# Shaping a minibinder against 2-isopropylmalate synthase

The target was 2-isopropylmalate synthase from Betaproteobacteria.

Target sequence: MNAEGAEHQDNQFQFISLAQQSETGERPHASVVFSNAGREIKASSDGNGPVDASFKAIESEVKSGAEMVLYSVNAISGSTESQGEVTVRLQRSGRVVNGVGADPDIVVASAKAYLSALNKLHSNQEVVAAQG

Starting binder sequence: DDDEEDDREYYLNFELELLPRNEITLHIEVSEEDDDGGTYSKRVDFHLEDPEELKEPPLPENIPDELRELVFKVIDDLVELLRSLRRRRRQ

In silico complex, binder last:
């Protein structure tokens, strides 16, 4: 009988929610809730802005050691709606991966993109070690 | 009449690339597409370590206020992201 539920691990980290606070005289703060292999993690950090705080929050729990080398936003606006898509490129040990996230809130899209990139870093390590 | 509806769509692309030698390129493109097939785009490339210049992007003169607000919101995040990344590279 084949092993169930262990198809691949490119969705090990999954975004759940994000809260951000910015008050006069205080640094921006972000709280990101995401799952790690089905376990809920509540991460938080201060930052120089909400995106920075969100990335720091995620990295403080995951500790990937990756370096971000690209951050891209694509948005479409026509009448009253806007839509954003973020790409984050991470590099670690000579490996480069892109993560993509979409949301009307660019901060949320950024967190999703960061987690998406982390999933690909994890999956690429497993692929390289695969038995063919 | 000259009171025609504005049915244009705006496409906004920001791309921040961090290069090994503290080189930073930022591509900002605002594209406009309407029924007349008109397109418009502006591109700005930064090759300096001065993120404050990002706060005045060369936007089309008649873009919707909502898109302008989105552009400035994204730029605020980029400036702060750049500042955070530069501190790490100095270490």
């Amino acid at each position: 009988m084949n092993a169930e539920g262990a198809e691949h691990q490119d969705n090990q980290f999954q975004f759940i929610s994000l809260a951000q606070q910015s008050e006069t005289g205080e640094r921006p703060h972000a709280s990101v809730v995401f799952s790690n292999a089905g376990r809920e993690i509540k991460a938080s950090s201060d930052g120089n802005g909400p995106v920075d705080a969100s990335f720091k929050a995620i990295e403080s729990e995951v500790k990937s050691g990756a370096e971000m080398v690209l951050y891209s936003v694509n948005a479409i606006s026509g009448s009253t709606e806007s839509q954003g898509e973020v790409t984050v490129r991470l590099q670690r040990s000579g490996r480069v991966v892109n993560g993509v996230g979409a949301d009307p809130d660019i901060v949320v899209a950024s967190a999703k993109a960061y987690l998406s990139a982390l999933n690909k870093l994890h999956s690429n390590q497993e692929v390289v070690a695969a038995q063919g | 009449d000259d009171d025609e509806e504005d049915d244009r769509e705006y496409y906004l692309n920001f791309e921040l690339e961090l290069l090994p030698r503290n080189e930073i390129t930022l591509h900002i493109e605002v594209s406009e597409e309407d029924d007349d097939g008109g397109t418009y785009s502006k591109r700005v490339d930064f090759h300096l370590e001065d993120p404050e210049e990002l706060k005045e992007p060369p936007l089309p003169e008649n873009i919707p206020d909502e898109l302008r607000e989105l552009v400035f919101k994204v730029i605020d995040d980029l400036v702060e992201l750049l500042r955070s990344l530069r501190r790490r590279r100095r270490q």

Every structure and binding outcome here was predicted by computation, and none was measured.

## The second helix and the loop before it

The first step was L67F/E80G. Basically, this pair pushed predicted binding upward, and it became the incumbent, the design to beat. Both edits sat in the binder's second helix. Where leucine had only grazed target S77, the larger F67 rested against target A75 and S77, while G80 gave up the glutamate's packing against target N48. Binder L70 also reached target I106, and binder L81 met target V51. Broader nonpolar contact plausibly helped, though neither edit was tested alone.

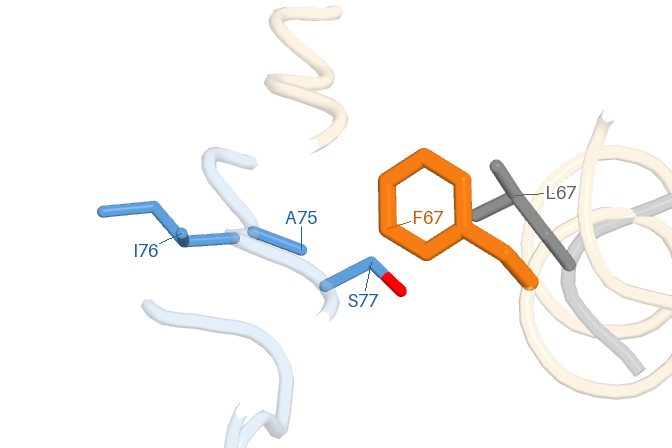
L67F beside target A75, I76 and S77, with the old side chain gray, the new one orange and target residues blue. Each close-up shows one of several predicted models, with close polar atoms joined by dashes; the text goes by what most predictions agree on, which may be fewer bonds.

Looking at L70M, the predicted binding verdict was neutral, so the incumbent stayed. Leucine at this helix position had leaned on target I106, and methionine leaned on target A75 instead. Trading one hydrophobic partner for another apparently came out even, despite a new hydrogen bond from binder D77 to the backbone of target V51.

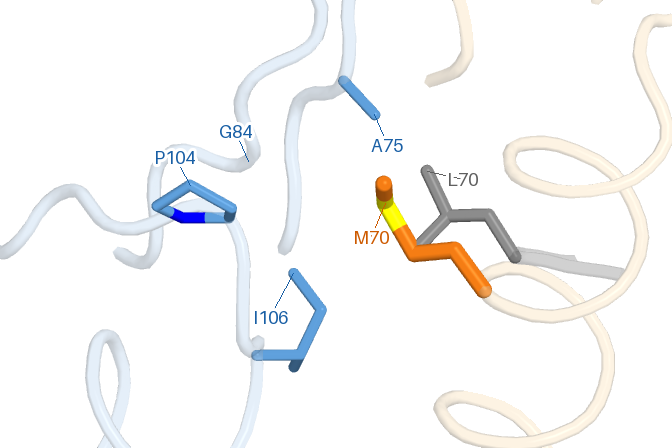
L70M among target A75, G84, P104 and I106.

With P64K/R83L, the binder was expected to hold the target much as before, and the pair was dropped. In the loop, proline had brushed target S77, and lysine merely brushed target G78. On the helix, L83 kept little of the arginine's contact with target N48, and binder F67 slipped off target A75. These shifts seemed to cost little overall.

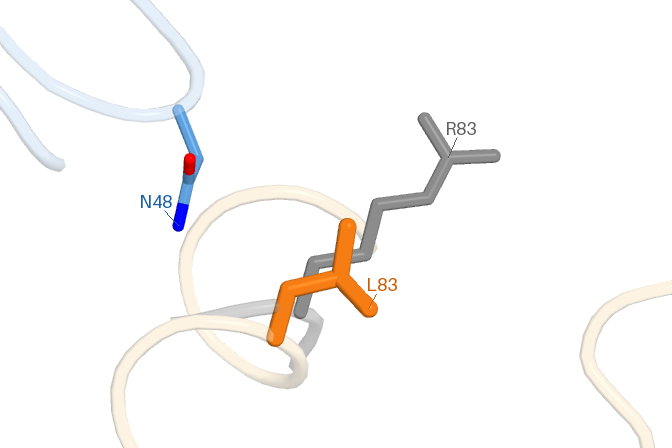
R83L next to target N48.

Adding L78S to the binder made predicted binding tighter, giving a new incumbent. Leucine here on the helix had pressed against target Y71, which the small serine hardly reached. Elsewhere, though, binder L19 gained contact with target V69, binder F67 with target I76, and binder K73 with target I106. One reading is that removing bulk beside the tyrosine let the whole binder settle more closely.

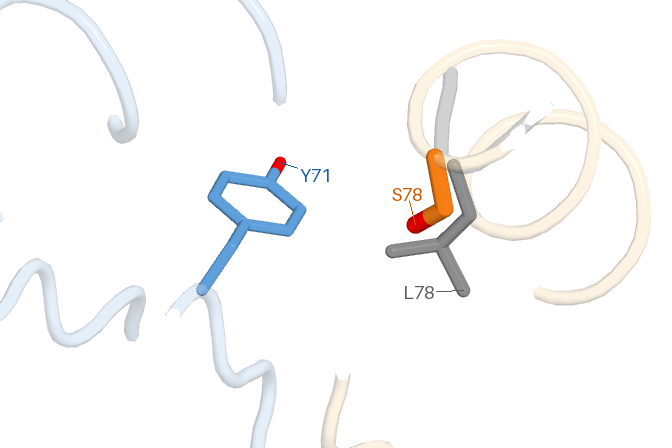
L78S next to target Y71.

## The paired strand and the helix beside it

The step D6S/F14R left the binder far looser than the incumbent in the prediction, and it was discarded. Binder D6, in a loop, had made no lasting target contact. Binder F14 lay in the first strand, its backbone hydrogen-bonded to target S72 and V73. The variant could not be placed reliably on the target. A charge replacing a ring near the target's valine was the likelier culprit, but the edits were not separated.

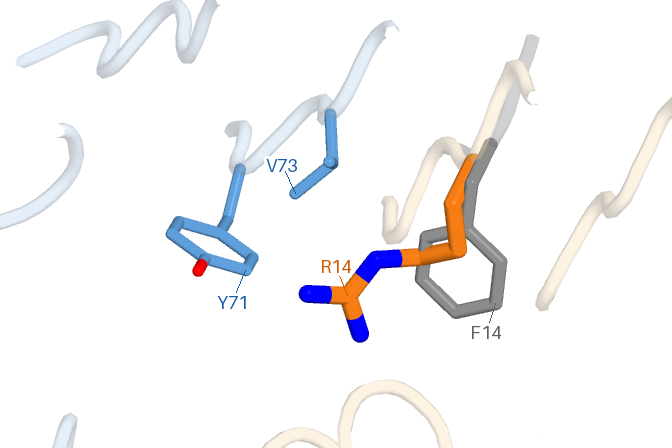
F14R beside target Y71 and V73.

Basically, L70M, tried again with binder S78 in place, moved predicted binding nowhere and was not kept. The side chain again swapped target I106 for A75. Target I106 also lost binder K73 but gained binder V74, so the helix seemed to redistribute its contacts without improving them.

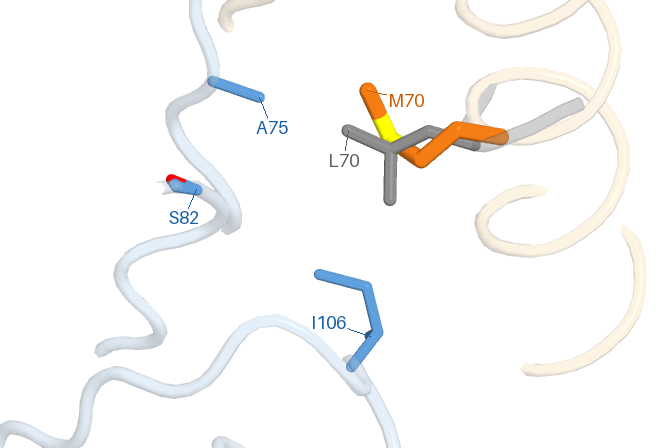
L70M among target A75, S82 and I106.

Looking at L16P/L18Y, the computed verdict was strongly unfavorable, and the incumbent stood. Binder L16 and L18 had paired backbone to backbone with target Y71 and V69, and L18 had also nestled against target M68 and V69. No trustworthy bound arrangement emerged afterward. Proline lacks the amide hydrogen used in strand pairing, which made it a natural suspect, although the bulkier tyrosine may have contributed.

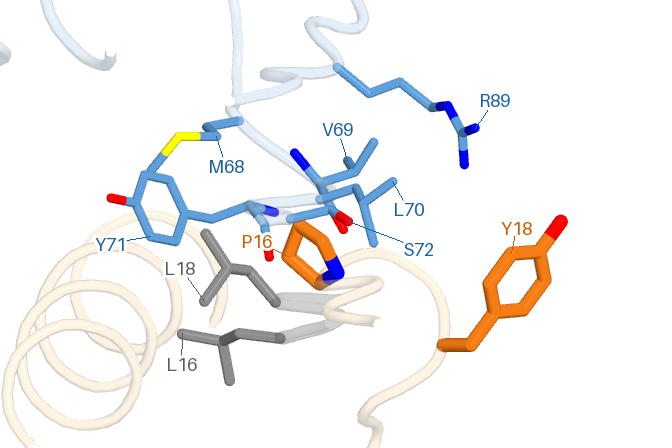
L16P/L18Y laid onto the earlier design's pose, with target M68, V69, L70, Y71, S72 and R89.

With L18K/V74F, the binder was predicted to bind far less avidly, so neither edit survived. On the strand, K18 kept the backbone bond to target V69 and formed a salt bridge with target E67, but lost the leucine's packing against target M68 and V69. On the helix, F74 kept target V73 and added Y71, while binder F67 lost target A75 and I76. Perhaps an ion pair poorly replaced hydrophobic contact, or the new ring displaced the helix.

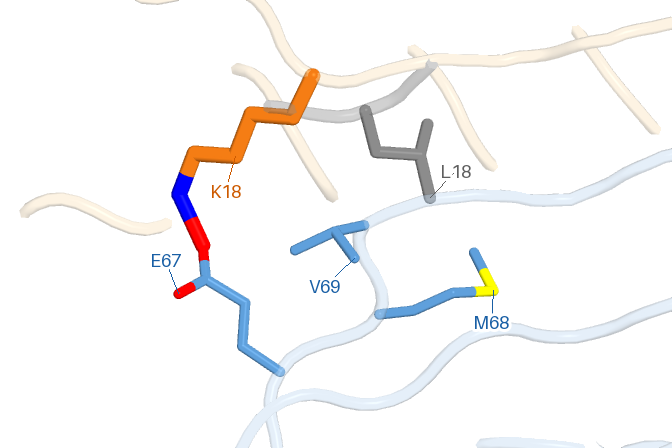
L18K beside target E67, M68 and V69.

## The loop and the face of the helix

Adding P64F made modelled binding much weaker, and the edit was rejected. The loop proline had only skimmed target S77, yet with phenylalanine the binder had no dependable placement. So faint a contact did not explain this. Since lysine had been tolerated here earlier, the trouble more likely came from the large aromatic group than from losing proline.

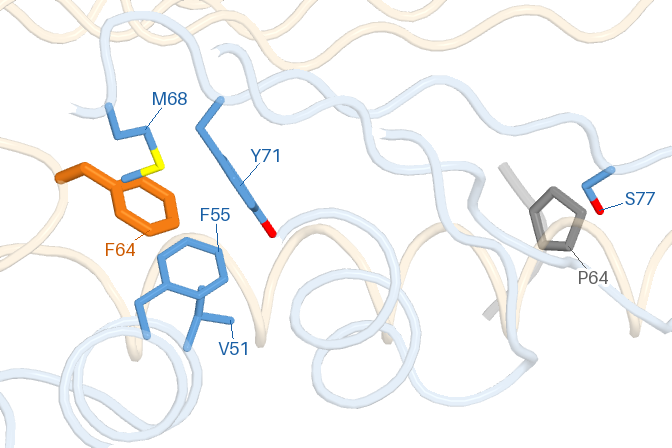
P64F laid onto the earlier design's pose, with target V51, F55, M68, Y71 and S77.

The pair P64F/K73L was also predicted to be far looser than the incumbent, which stayed. Binder K73 had lain against target I106, but the variant's position was too uncertain to show what leucine did there. P64F had caused a large drop alone, so all we learned about K73L was that it offered no rescue.

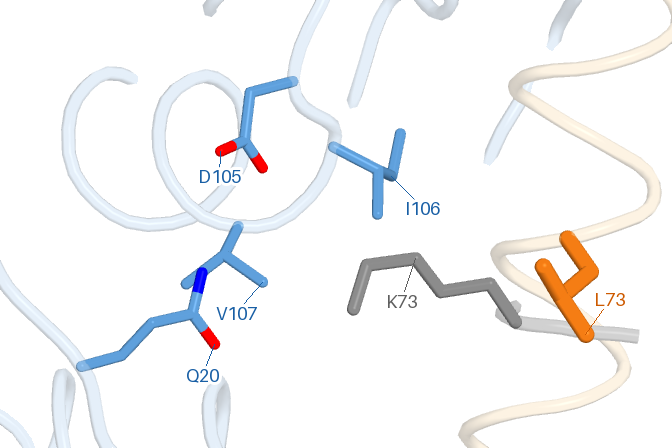
K73L laid onto the earlier design's pose, with target Q20, D105, I106 and V107.

Basically, V74F/R83N pushed predicted binding downward and was set aside. Binder V74 had touched target V73, whereas phenylalanine spread across target Y71, V73 and I106. N83 lost the arginine's faint contact with target N48. Despite some new contacts elsewhere, binder F14 lost its hydrogen bond to target S72, and binder F67 left target I76. Both variants containing V74F had now fared worse, hinting at crowding without isolating it.

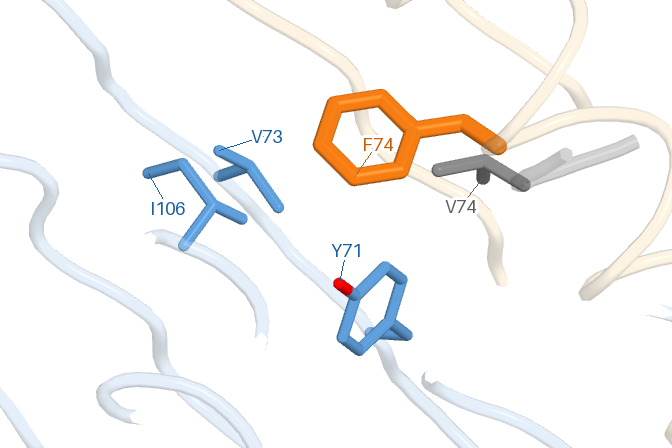
V74F with target Y71, V73 and I106, the old binder laid onto the new pose.

## Around target I76 and S77

Looking at Y10D/Y11R, the predicted verdict was neutral, and the incumbent remained. At the start of the binder's strand, D10 preserved the backbone bond to target S77, and R11 lay against target I76 as tyrosine had. Presumably the backbone pairing needed no ring, and arginine's long aliphatic stem could cover the isoleucine.

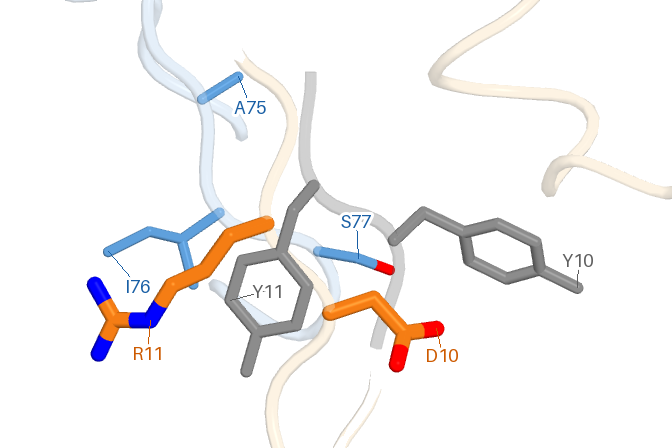
Y10D/Y11R beside target A75, I76 and S77.

With Y10S/R83K, the binder was expected to bind far more avidly, and this became the incumbent. Locally, little changed: binder S10 kept the backbone bond to target S77, and binder K83, like the arginine, scarcely reached target N48. Elsewhere, binder E66 gained a hydrogen bond to target S77, binder E15 met target S72, and binder L85 met target E67, although binder L19 left target V69. The small serine may have made room for binder E66, but neither edit could be credited alone.

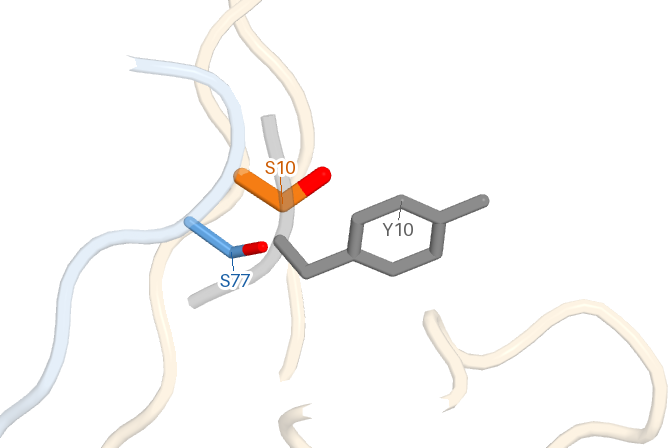
Y10S next to target S77.

Adding Y11F/E66D made predicted binding much weaker, so the pair was dropped. Binder F11 still covered target I76 without the tyrosine's hydroxyl. On the helix, however, E66 had hydrogen-bonded to target S77 and S82, and D66 made neither bond. Aspartate carries the same charge on a chain one carbon shorter, so lost reach was a plausible cause, though Y11F could not be cleared.

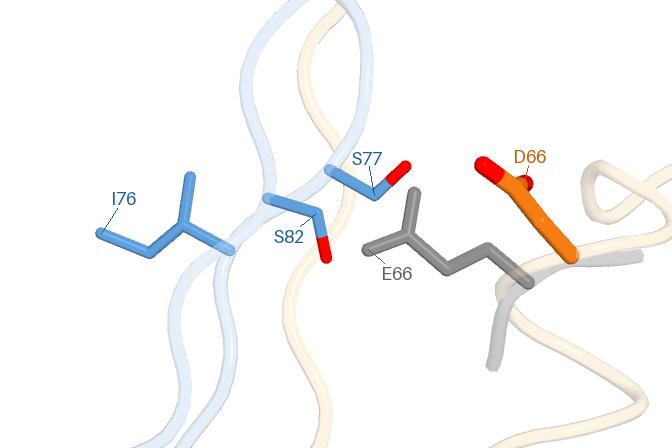
E66D beside target I76, S77 and S82.

## Along the strand and the target's hydrophobic patch

The step F14L/K73Y came out far looser than the incumbent in the computation and was not retained. Binder L14 kept the backbone bonds to target S72 and V73. On the helix, Y73 reached target P50 and V107 in place of the lysine's partner, I106, and binder L70 lost target I106 too. Either the smaller strand residue or the shifted helix contacts could have been responsible.

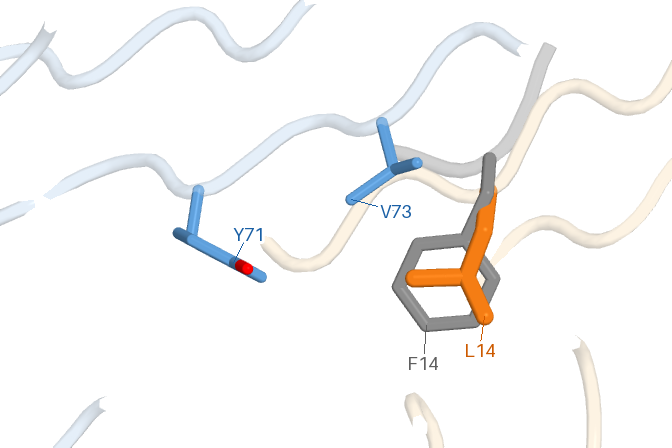
F14L beside target Y71 and V73.

Basically, F14L alone pushed predicted binding sharply downward, and the incumbent stayed. This edit was therefore enough for a large loss without K73Y. Its backbone bonds to target S72 and V73 survived, and the contact that disappeared, binder L85 with target E67, explained little. Taken with the earlier arginine variant, the result suggested that the ring filled space or supported the binder's fold in a way neither replacement could.

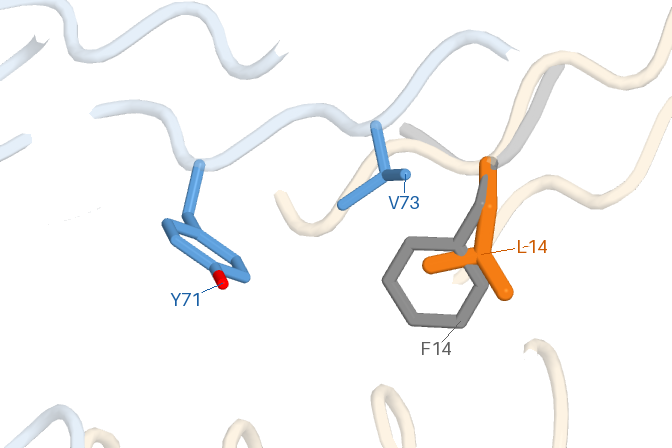
F14L as a single edit, with target Y71 and V73.

Looking at L12V/L70I, the modelled verdict was strongly unfavorable, and both leucines stayed. The shorter V12 held its backbone bond to target A75 but lost the side-chain contact, while binder I70 still touched target I106. Some packing appeared farther along the strand, but binder N13 lost its hydrogen bond to target N74, binder E9 left target I76, and binder K73 left target I106. Both replacements branch close to the backbone, and either shape may have disturbed the fit.

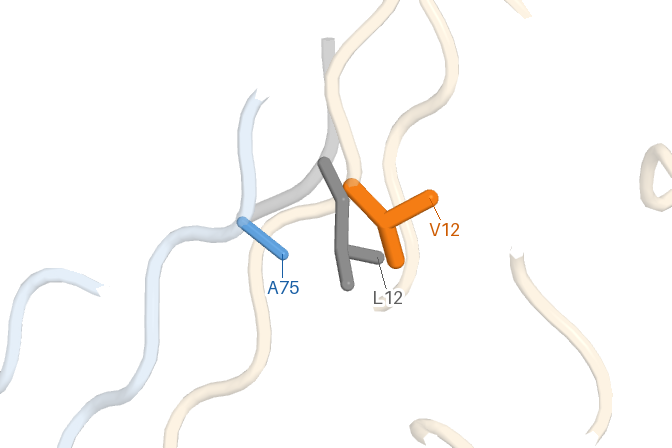
L12V next to target A75.

With D77L, the binder was predicted to bind far less avidly, and the edit was discarded. Aspartate on the helix had rested against target V51, and leucine extended this to target P50 and V107. That looked like a good chemical match, yet binder L70 came off target I106, and binder L85 off target E67. The new hydrophobic contacts may have drawn the helix out of a better position.

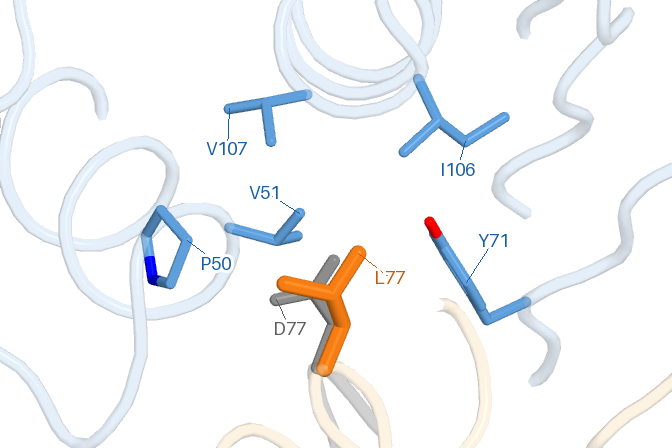
D77L among target P50, V51, Y71, I106 and V107.

Adding E9V/E17D made computed binding much weaker, leaving the incumbent in place. Binder E9, in the loop before the strand, had lain along target I76, whereas valine only brushed target I76, S77 and G78. On the strand, D17 stayed marginally near target V69 and L70 but lost the glutamate's slight contact with target R89. Shorter side chains may have cost packing at one site or charge attraction at the other.

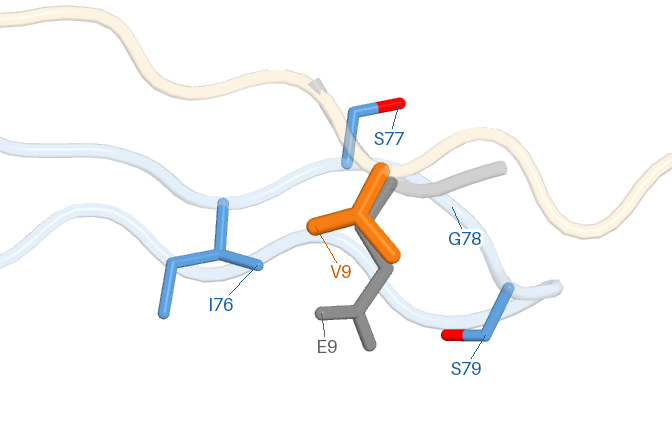
E9V beside target I76, S77, G78 and S79.

## The interface as a whole

The best design carried Y10S/L67F/L78S/E80G/R83K. It was predicted to bind far better than the start, with a confidently modelled interface.

Final binder sequence: DDDEEDDRESYLNFELELLPRNEITLHIEVSEEDDDGGTYSKRVDFHLEDPEELKEPPLPENIPDEFRELVFKVIDDSVGLLKSLRRRRRQ

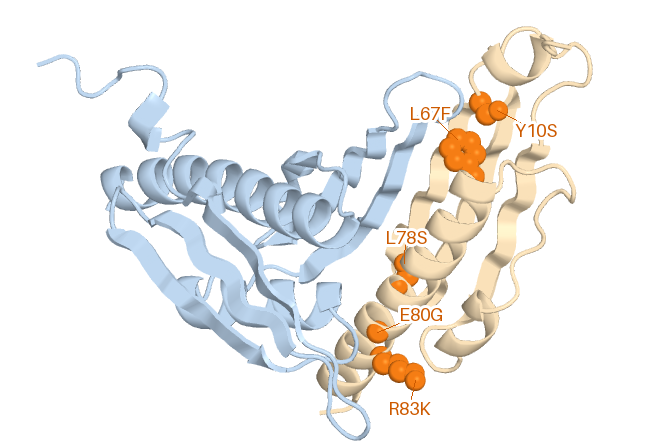
The final complex, with the target pale blue, the binder pale orange and side chains that differ from the start as orange spheres.

So what did this target want? The predictions favored a binder strand whose positions 10, 12, 14, 16 and 18 paired with the backbone of target S77, A75, V73, Y71 and V69. They preferred phenylalanine at binder position 14 and, on the evidence of paired edits, leucines at 12, 16 and 18. Binder positions 10 and 11 were more permissive, with a small serine at 10 in the best design.

On the helix, the favored design used a long glutamate at 66 to reach target S77 and S82, an aromatic ring at 67 over target A75 and I76, and a hydrophobic residue at 70. It kept a compact valine at 74, aspartate at 77, and a small serine at 78 beside target Y71. Binder L81, against target V51, F55, M68 and Y71, and binder S84, hydrogen-bonded to target N48, D52 and K56, also carried the interface but were never varied.

The predictions argued most directly against the binder edits F14L, P64F and D77L. Paired edits also cautioned against proline in the strand, charge at 14 or 18, bulk at 74, and shortening the glutamates at 9, 17 and 66. Overall, they favored side chains that let strand and helix sit on the target together, even where a larger residue would have touched more.